Engineer: This nanobody covers a face of beta strands and neighbouring helices on Ribonuclease P protein component 2, from Euryarchaeota.

The target sequence: MKNLPSSLRERKRYVAFEVLSAEKISRSELINEILASASSLLGDVGANLCNLWVLNFDGKRGVLRCAHDRVSMVRAALATINRVQGVRVGIHVLGTSGTVKKITETFMIQVDHTP

The starting nanobody: QVQLVESGGGLVQAGGSLRLSCAVSGRTSSNLAVGWFRQAPGKEREFVAGISWSGRSTYVADSAKGRFTISRDNAKNSVYLQMDSLKPEDTALYYCAAGNFYDGIITRDEDDYAYWGQGTQVTVSS

Here is the predicted structure of the unmutated complex.
């Protein structure tokens, strides 16, 4: 279904998030929990309409993509997560953007630890 | 920031070969996956091939499968698109693009790529 003209393609939003946890969180289990939370909150159809895709996660921060009109639902799904594989976590949204470049440069590139 | 510079384009006869290079430079917080896209006159830009950060995963679009090979040399911060058995319909402006993806992830969606080169022209004459 990628044959649609660009003017008819779904608009996207990118969401940067941070995982607050005392222990390291498995990347695959975090992704599974995010998808499970969206499905639990919205139903399988509602979750699919979010077009949710986790693009990266560096162990602390990540970026996901979703449909532009589903950001509030995705934020709600993230907010309901309090455990990943038995480890207590909190997920904080750092920001959203219509472009992946802006979200990446604002929230993900700042890892060199200089003062 | 991240800069991408394509090279290796040019004019070639049908059945010929070209090798495109994408030099990646600049500062980044993580390793970058690279995708090649092309745009022929009057057409939308389309995905051609992609390679994950480590080089362990690659995808080649159906239109180029068996004819194009993507590879990378991380010591040189470069990605290559070897194009063999070129056809006139391969004529296009070729772009490399980079994204901050999990290793093993290659997306065909141009919107997911944060960094873009200026493009190199490939013209295949009959």
């Amino acid at each position: 279904m990628k044959n649609l003209p660009s003017s008819l393609r779904e608009r996207k939003r990118y969401v940067a998030f941070e995982v607050l946890s005392a222990e390291k969180i498995s990347r695959s289990e975090l992704i599974n929990e995010i998808l499970a939370s969206a499905s639990s909150l919205l139903g399988d159809v509602g979750a699919n309409l979010c077009n949710l895709w986790v693009l990266n996660f560096d162990g602390k921060r990540g970026v996901l993509r979703c449909a532009h009109d589903r950001v509030s639902m995705v934020r709600a799904a993230l907010a309901t997560i309090n455990r990943v594989q038995g480890v207590r976590v909190g997920i904080h949204v750092l920001g959203t953007s219509g472009t992946v470049k802006k979200i990446t440069e604002t929230f993900m590139i700042q890892v060199d630890h200089t003062p | 920031q991240v800069q991408l510079v394509e090279s290796g384009g040019g004019l070639v006869q049908a059945g010929g070969s070209l090798r495109l290079s994408c030099a990646v430079s600049g500062r980044t917080s993580s390793n970058l996956a690279v995708g090649w896209f092309r745009q022929a006159p009057g057409k939308e830009r389309e995905f051609v091939a992609g390679i994950s950060w480590s080089g362990r995963s690659t995808y080649v679009a159906d239109s180029a499968k068996g004819r194009f090979t993507i590879s990378r040399d991380n010591a040189k911060n470069s990605v290559y698109l070897q194009m063999d058995s070129l056809k006139p319909e391969d004529t296009a402006l070729y772009y490399c693009a980079a994204g901050n993806f999990y290793d093993g992830i290659i997306t065909r969606d141009e919107d997911d790529y944060a960094y873009w080169g200026q493009g190199t022209q490939v013209t295949v004459s009959s």

What holds them together?

Analyst: Mainly the binder's CDR3 loop. Its Asp109, Asp111 and Asp112 form salt bridges in the patch around target Lys12 and Arg65, and its Tyr102 pairs backbone to backbone with target Leu55. Numbering is sequential along each chain, not an antibody scheme. All structures and binding effects here are computed, and only experiments could confirm them.

Engineer: The first round is Y102L/D112S in the binder. Worth it?

Analyst: Probably not; binding is predicted to fall. Binder Tyr102 rests against target Arg27, while binder Asp112 bonds to target Tyr14 and Arg65. The variant has no reliable pose. Serine cannot form a salt bridge, but either change could be responsible.

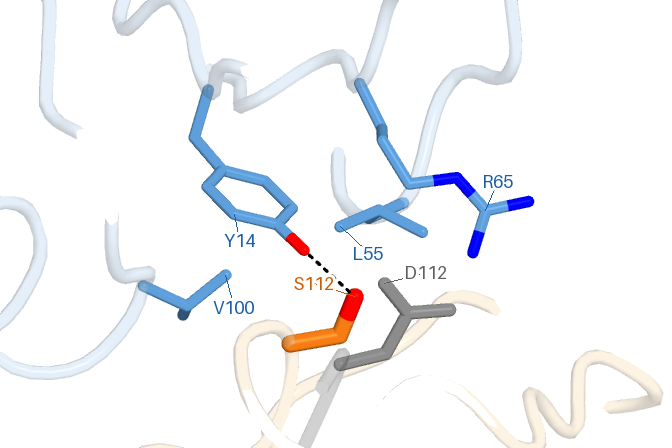
D112S near target Tyr14, Leu55 and Arg65, with the old side chain gray, the new one orange and target residues blue. Throughout, dashed lines are the polar contacts of just the one model drawn; the text counts only contacts that most of the models share.

Engineer: Rate S29N.

Analyst: Neutral, most likely. Neither serine nor asparagine at this CDR1 position holds a lasting contact with the target, so the starting design stays.

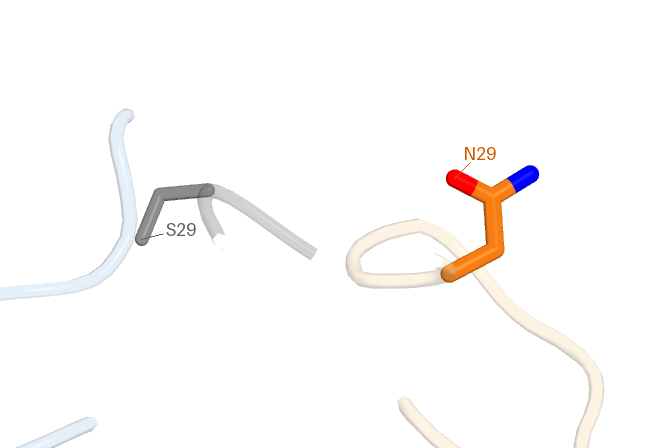
S29N, with the old binder laid onto the new pose and no target residue close enough to draw.

Engineer: Is binding gained or reduced with R27E?

Analyst: Gained, by prediction. Binder Arg27, in CDR1, has no stable contact, and the glutamate lands near the target's own Asp112. Like charges should repel, so the contacts don't explain the gain. R27E joins the best design so far.

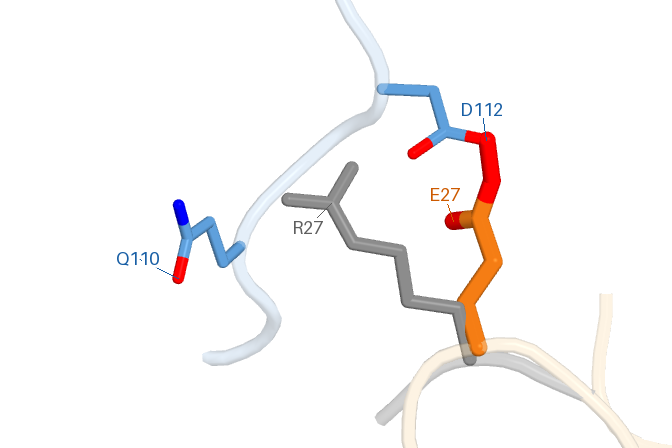
R27E near target Gln110 and Asp112.

Engineer: Does Y113F weaken the interaction?

Analyst: Yes, it is predicted to. Binder Tyr113 only grazes target Val100, and phenylalanine grazes Val100 and Lys101. Other CDR3 residues even gain packing. The missing hydroxyl may matter to the loop itself, but we keep tyrosine without a clear explanation.

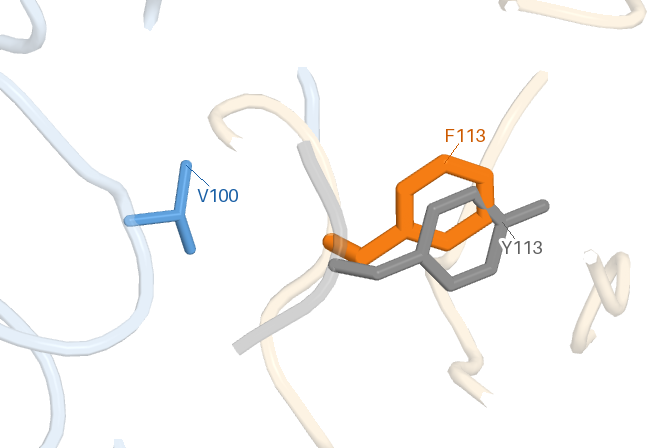
Y113F beside target Val100.

Engineer: Give me a call on N100H: keep, cut, or indifferent?

Analyst: Cut; predicted binding worsens. Binder Asn100 lightly touches target Leu55, Asn56 and Thr104. With histidine the pose is uncertain, so I can only suggest that its polar ring suits this spot poorly.

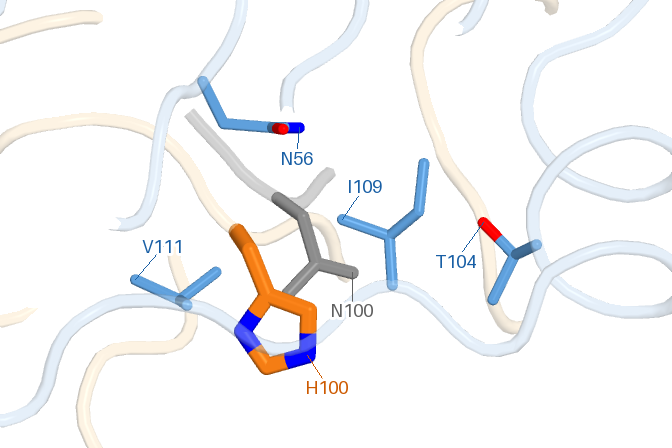
N100H near target Asn56, Thr104 and Ile109.

Engineer: I'm thinking about Y115H. Worth it?

Analyst: Probably not; a large drop in binding is predicted. Binder Tyr115 brushes target Thr104, Glu105 and Ile109, and the histidine variant cannot be placed reliably. Tyrosine's longer reach may matter more than those faint contacts suggest.

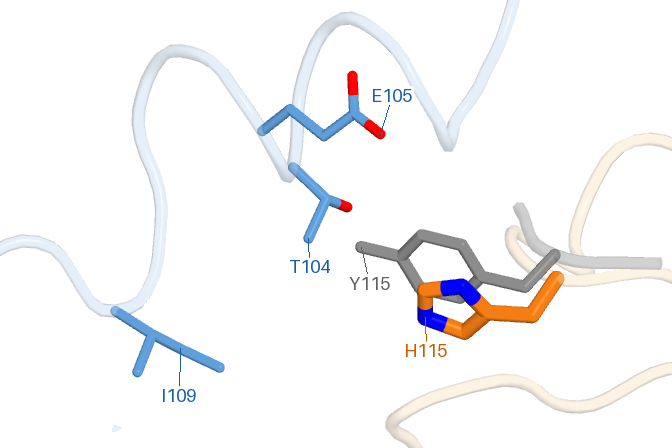
Y115H near target Thr104, Glu105 and Ile109.

Engineer: How do you rate Y102R?

Analyst: Very harmful, most likely. Binder Tyr102 lies against target Arg27, so arginine would bring two positive charges together. Repulsion is plausible, though there is no dependable pose to show it.

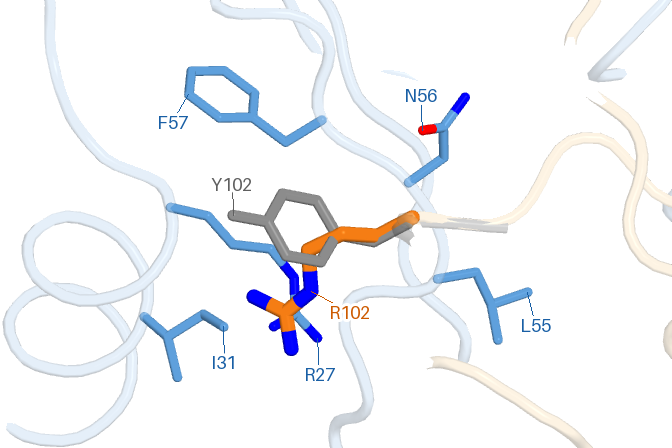
Y102R laid onto the earlier design's pose, near target Arg27, Leu55 and Phe57.

Engineer: With A114G, is binding gained or reduced?

Analyst: Sharply reduced, in the prediction. The methyl of binder Ala114 nestles against target Lys101. Glycine removes it and makes the backbone more flexible; either might explain why no clear pose emerges.

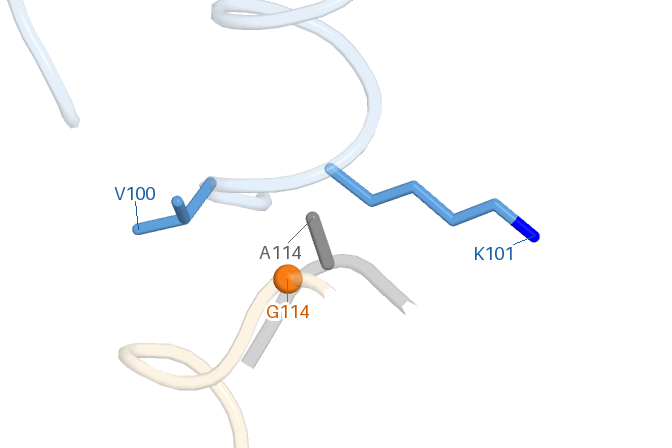
A114G beside target Val100 and Lys101.

Engineer: Does N100I/Y113V weaken the interaction?

Analyst: Yes, weaker binding is expected. Binder Asn100 skims target Leu55, Asn56 and Thr104, and binder Tyr113 skims target Val100. The variant's placement is unresolved. Both replacements branch close to the backbone and might strain the loop, but their effects can't be separated.

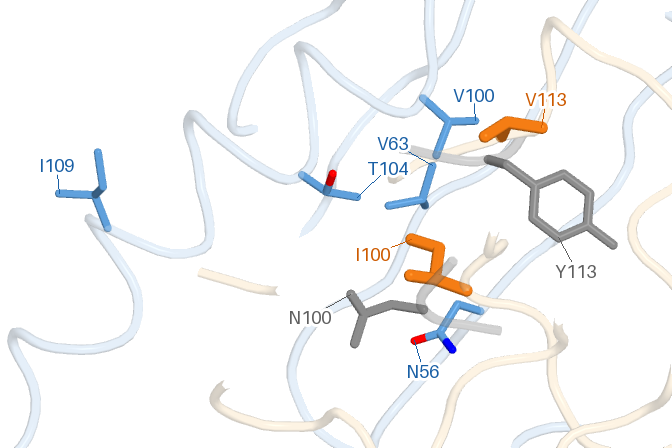
N100I/Y113V near target Asn56, Val100 and Thr104.

Engineer: Your call on Y102S?

Analyst: Keep; predicted binding improves greatly. Binder Ser102 retains tyrosine's backbone pairing with target Leu55 and its contact with Arg27, and adds hydrogen bonds to Arg27 and the backbone of Phe57. Binder Phe101 now settles against target Leu55, and binder Ile105 against target Arg27. A small polar side chain seems to let the loop sit closer.

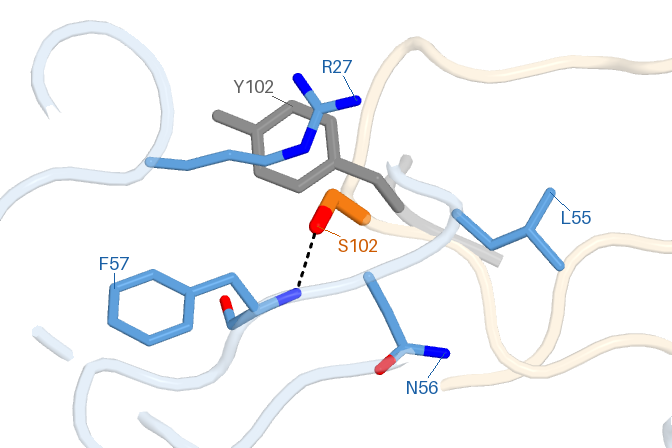
Y102S among target Arg27, Leu55, Asn56 and Phe57.

Engineer: Is going back with E27R worth it?

Analyst: Not for binding; no change is expected. Neither residue has a persistent target contact here, so the earlier gain may depend on context. Binder Glu27 stays.

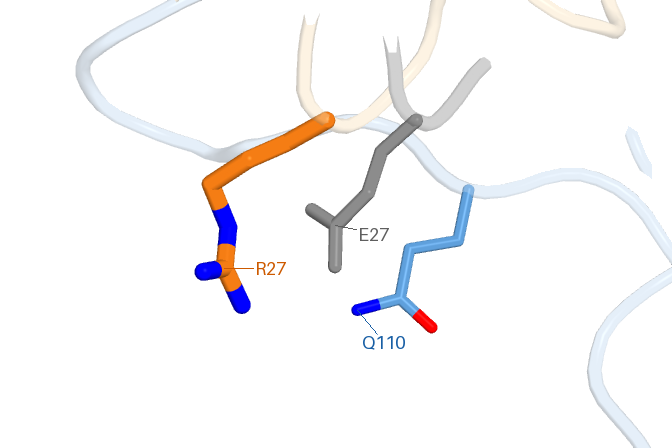
E27R near target Gln110.

Engineer: Rate Y113S.

Analyst: Most likely very harmful. Serine, like binder Tyr113, makes only glancing contact with target Val100, so the contacts don't account for it. The large ring may support the loop's shape.

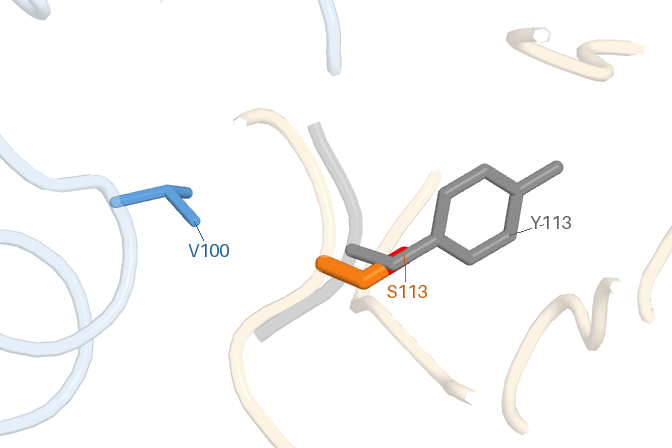
Y113S beside target Val100.

Engineer: Does T107S gain or reduce binding?

Analyst: A gain is predicted. Binder Thr107 just reaches target Arg65, whereas serine sits against target Trp53. Dropping the methyl may let this part of CDR3 approach the indole ring. T107S is carried forward.

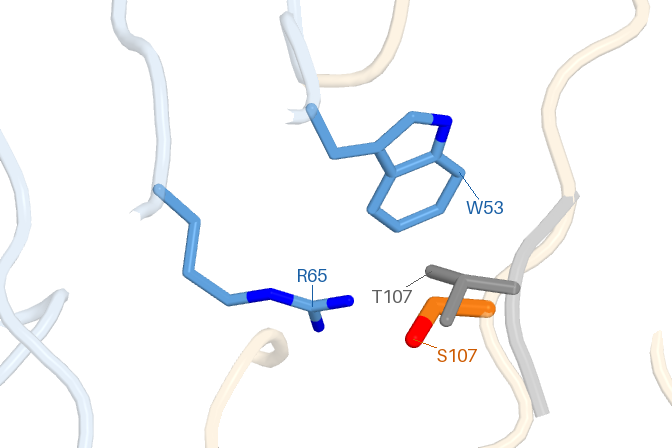
T107S near target Trp53 and Arg65.

Engineer: Does D112F weaken the interaction?

Analyst: Yes, severely, as modelled. Binder Asp112 hydrogen-bonds to target Tyr14, forms a salt bridge with Arg65 and lies against Leu55. Phenylalanine can supply neither polar bond, which probably explains why the variant has no settled pose.

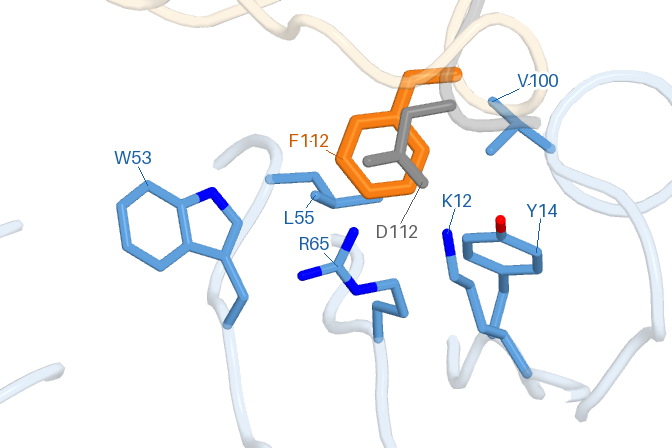
D112F among target Tyr14, Leu55 and Arg65.

Engineer: Keep, cut, or indifferent on S57T/N100F?

Analyst: Keep both; computed binding improves. Binder position 57, in CDR2, has no regular target contact before or after. Binder Phe100 preserves asparagine's backbone hydrogen bond to target Asn56 and adds packing with Thr104. Binder Tyr115 also comes to rest on target Lys101 and Glu105, hydrogen-bonding to the latter. That points toward phenylalanine, but neither change is tested alone.

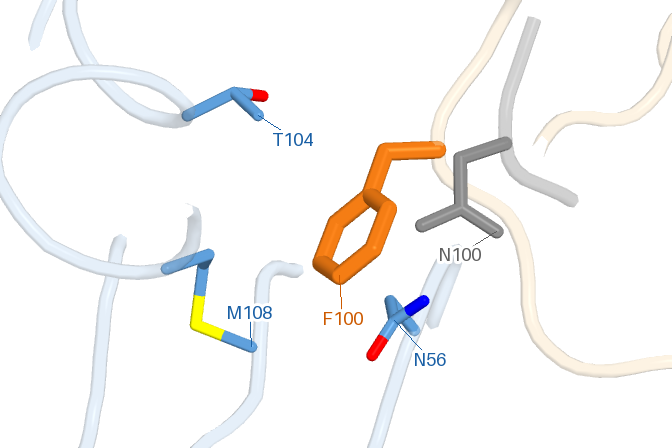
N100F near target Asn56, Thr104 and Met108.

Engineer: What about D112R? Worth it?

Analyst: Probably not; binding is predicted to fall steeply. It replaces binder Asp112, the partner of target Tyr14 and Arg65, with a long positive side chain, and the pose becomes unreliable. As with phenylalanine, losing the compact acid is the likely cost, here perhaps compounded by repulsion.

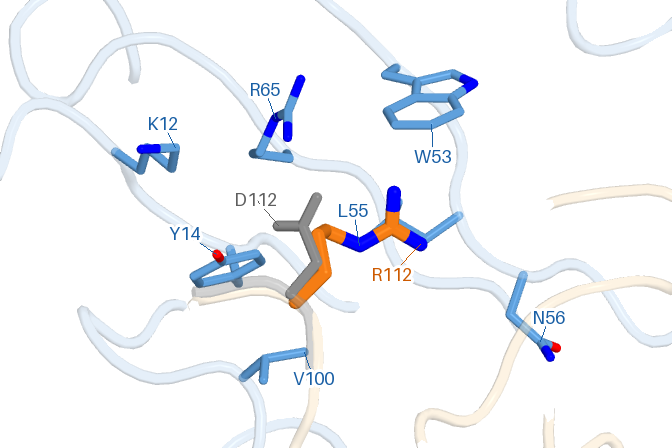
D112R laid onto the earlier design's pose, near target Lys12, Tyr14 and Arg65.

Engineer: How does Y113W rate?

Analyst: Neutral, most likely. Tryptophan brushes target Val100 just as binder Tyr113 does, and tyrosine stays. Given the predicted losses with phenylalanine and serine, this position may need both a large ring and a polar group.

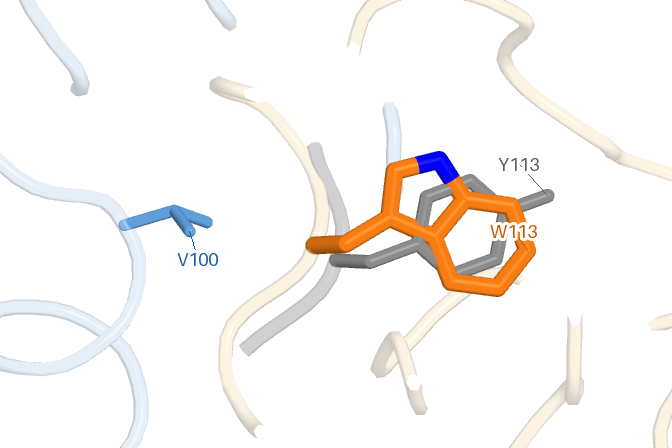
Y113W beside target Val100.

Engineer: Is binding gained or reduced with S102N/D109P?

Analyst: Neither; it is predicted to be about the same. Binder Asn102 keeps serine's bonds to the backbone of target Leu55 and Phe57, and adds hydrogen bonds and packing with Arg27 and Asn56. Binder Pro109 gives up aspartate's salt bridges with target Lys12 and Arg65, hardly touching them, and binder Ile105 and Ser107 lose their hold on target Trp53. Gains and losses may cancel, and neither change is kept.

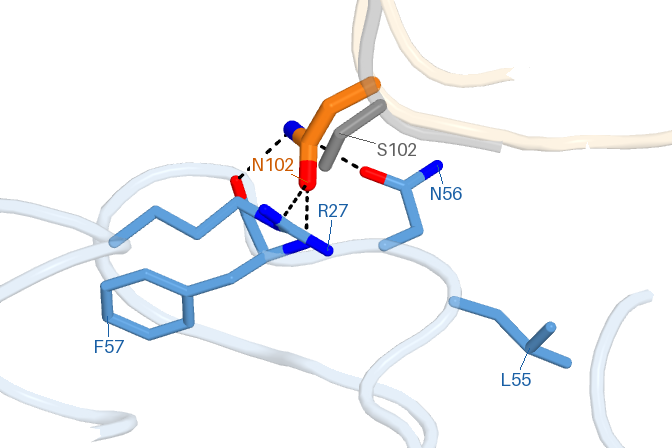
S102N among target Arg27, Leu55, Asn56 and Phe57.

Engineer: Which design is best overall?

Analyst: The one carrying R27E/S57T/N100F/Y102S/T107S. It is predicted to bind far better than the start, and its interface is modelled with confidence.

Its sequence: QVQLVESGGGLVQAGGSLRLSCAVSGETSSNLAVGWFRQAPGKEREFVAGISWSGRTTYVADSAKGRFTISRDNAKNSVYLQMDSLKPEDTALYYCAAGFFSDGIISRDEDDYAYWGQGTQVTVSS

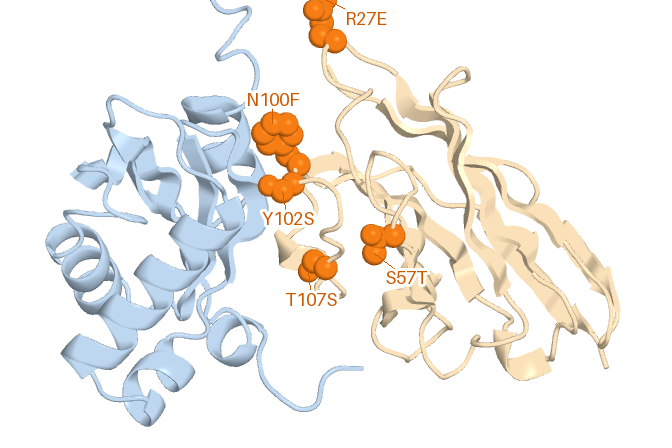
The final complex, target pale blue and binder pale orange, with side chains that differ from the start as orange spheres.

Engineer: So what does this target want from a binder?

Analyst: The predictions favor a CDR3 that presents acids to target Lys12, Tyr14 and Arg65. Binder Asp112 has the strongest support, with Asp109 and Asp111 bridging alongside it. They favor a small polar residue at binder 102, where the backbone pairs with target Leu55, and serine at 107, joining binder Ile105 against target Trp53.

On the helical side, they favor binder Ala114 and Tyr115 against target Lys101, with the tyrosine also bonding to Glu105. Phenylalanine at binder 100 suits target Thr104, though that evidence comes from a paired change. Binder 113 does best as tyrosine or tryptophan, despite its faint contact.

The choices to avoid in the binder, by these predictions, are arginine at 102, phenylalanine or arginine at 112, histidine at 100 or 115, glycine at 114, and serine or phenylalanine at 113.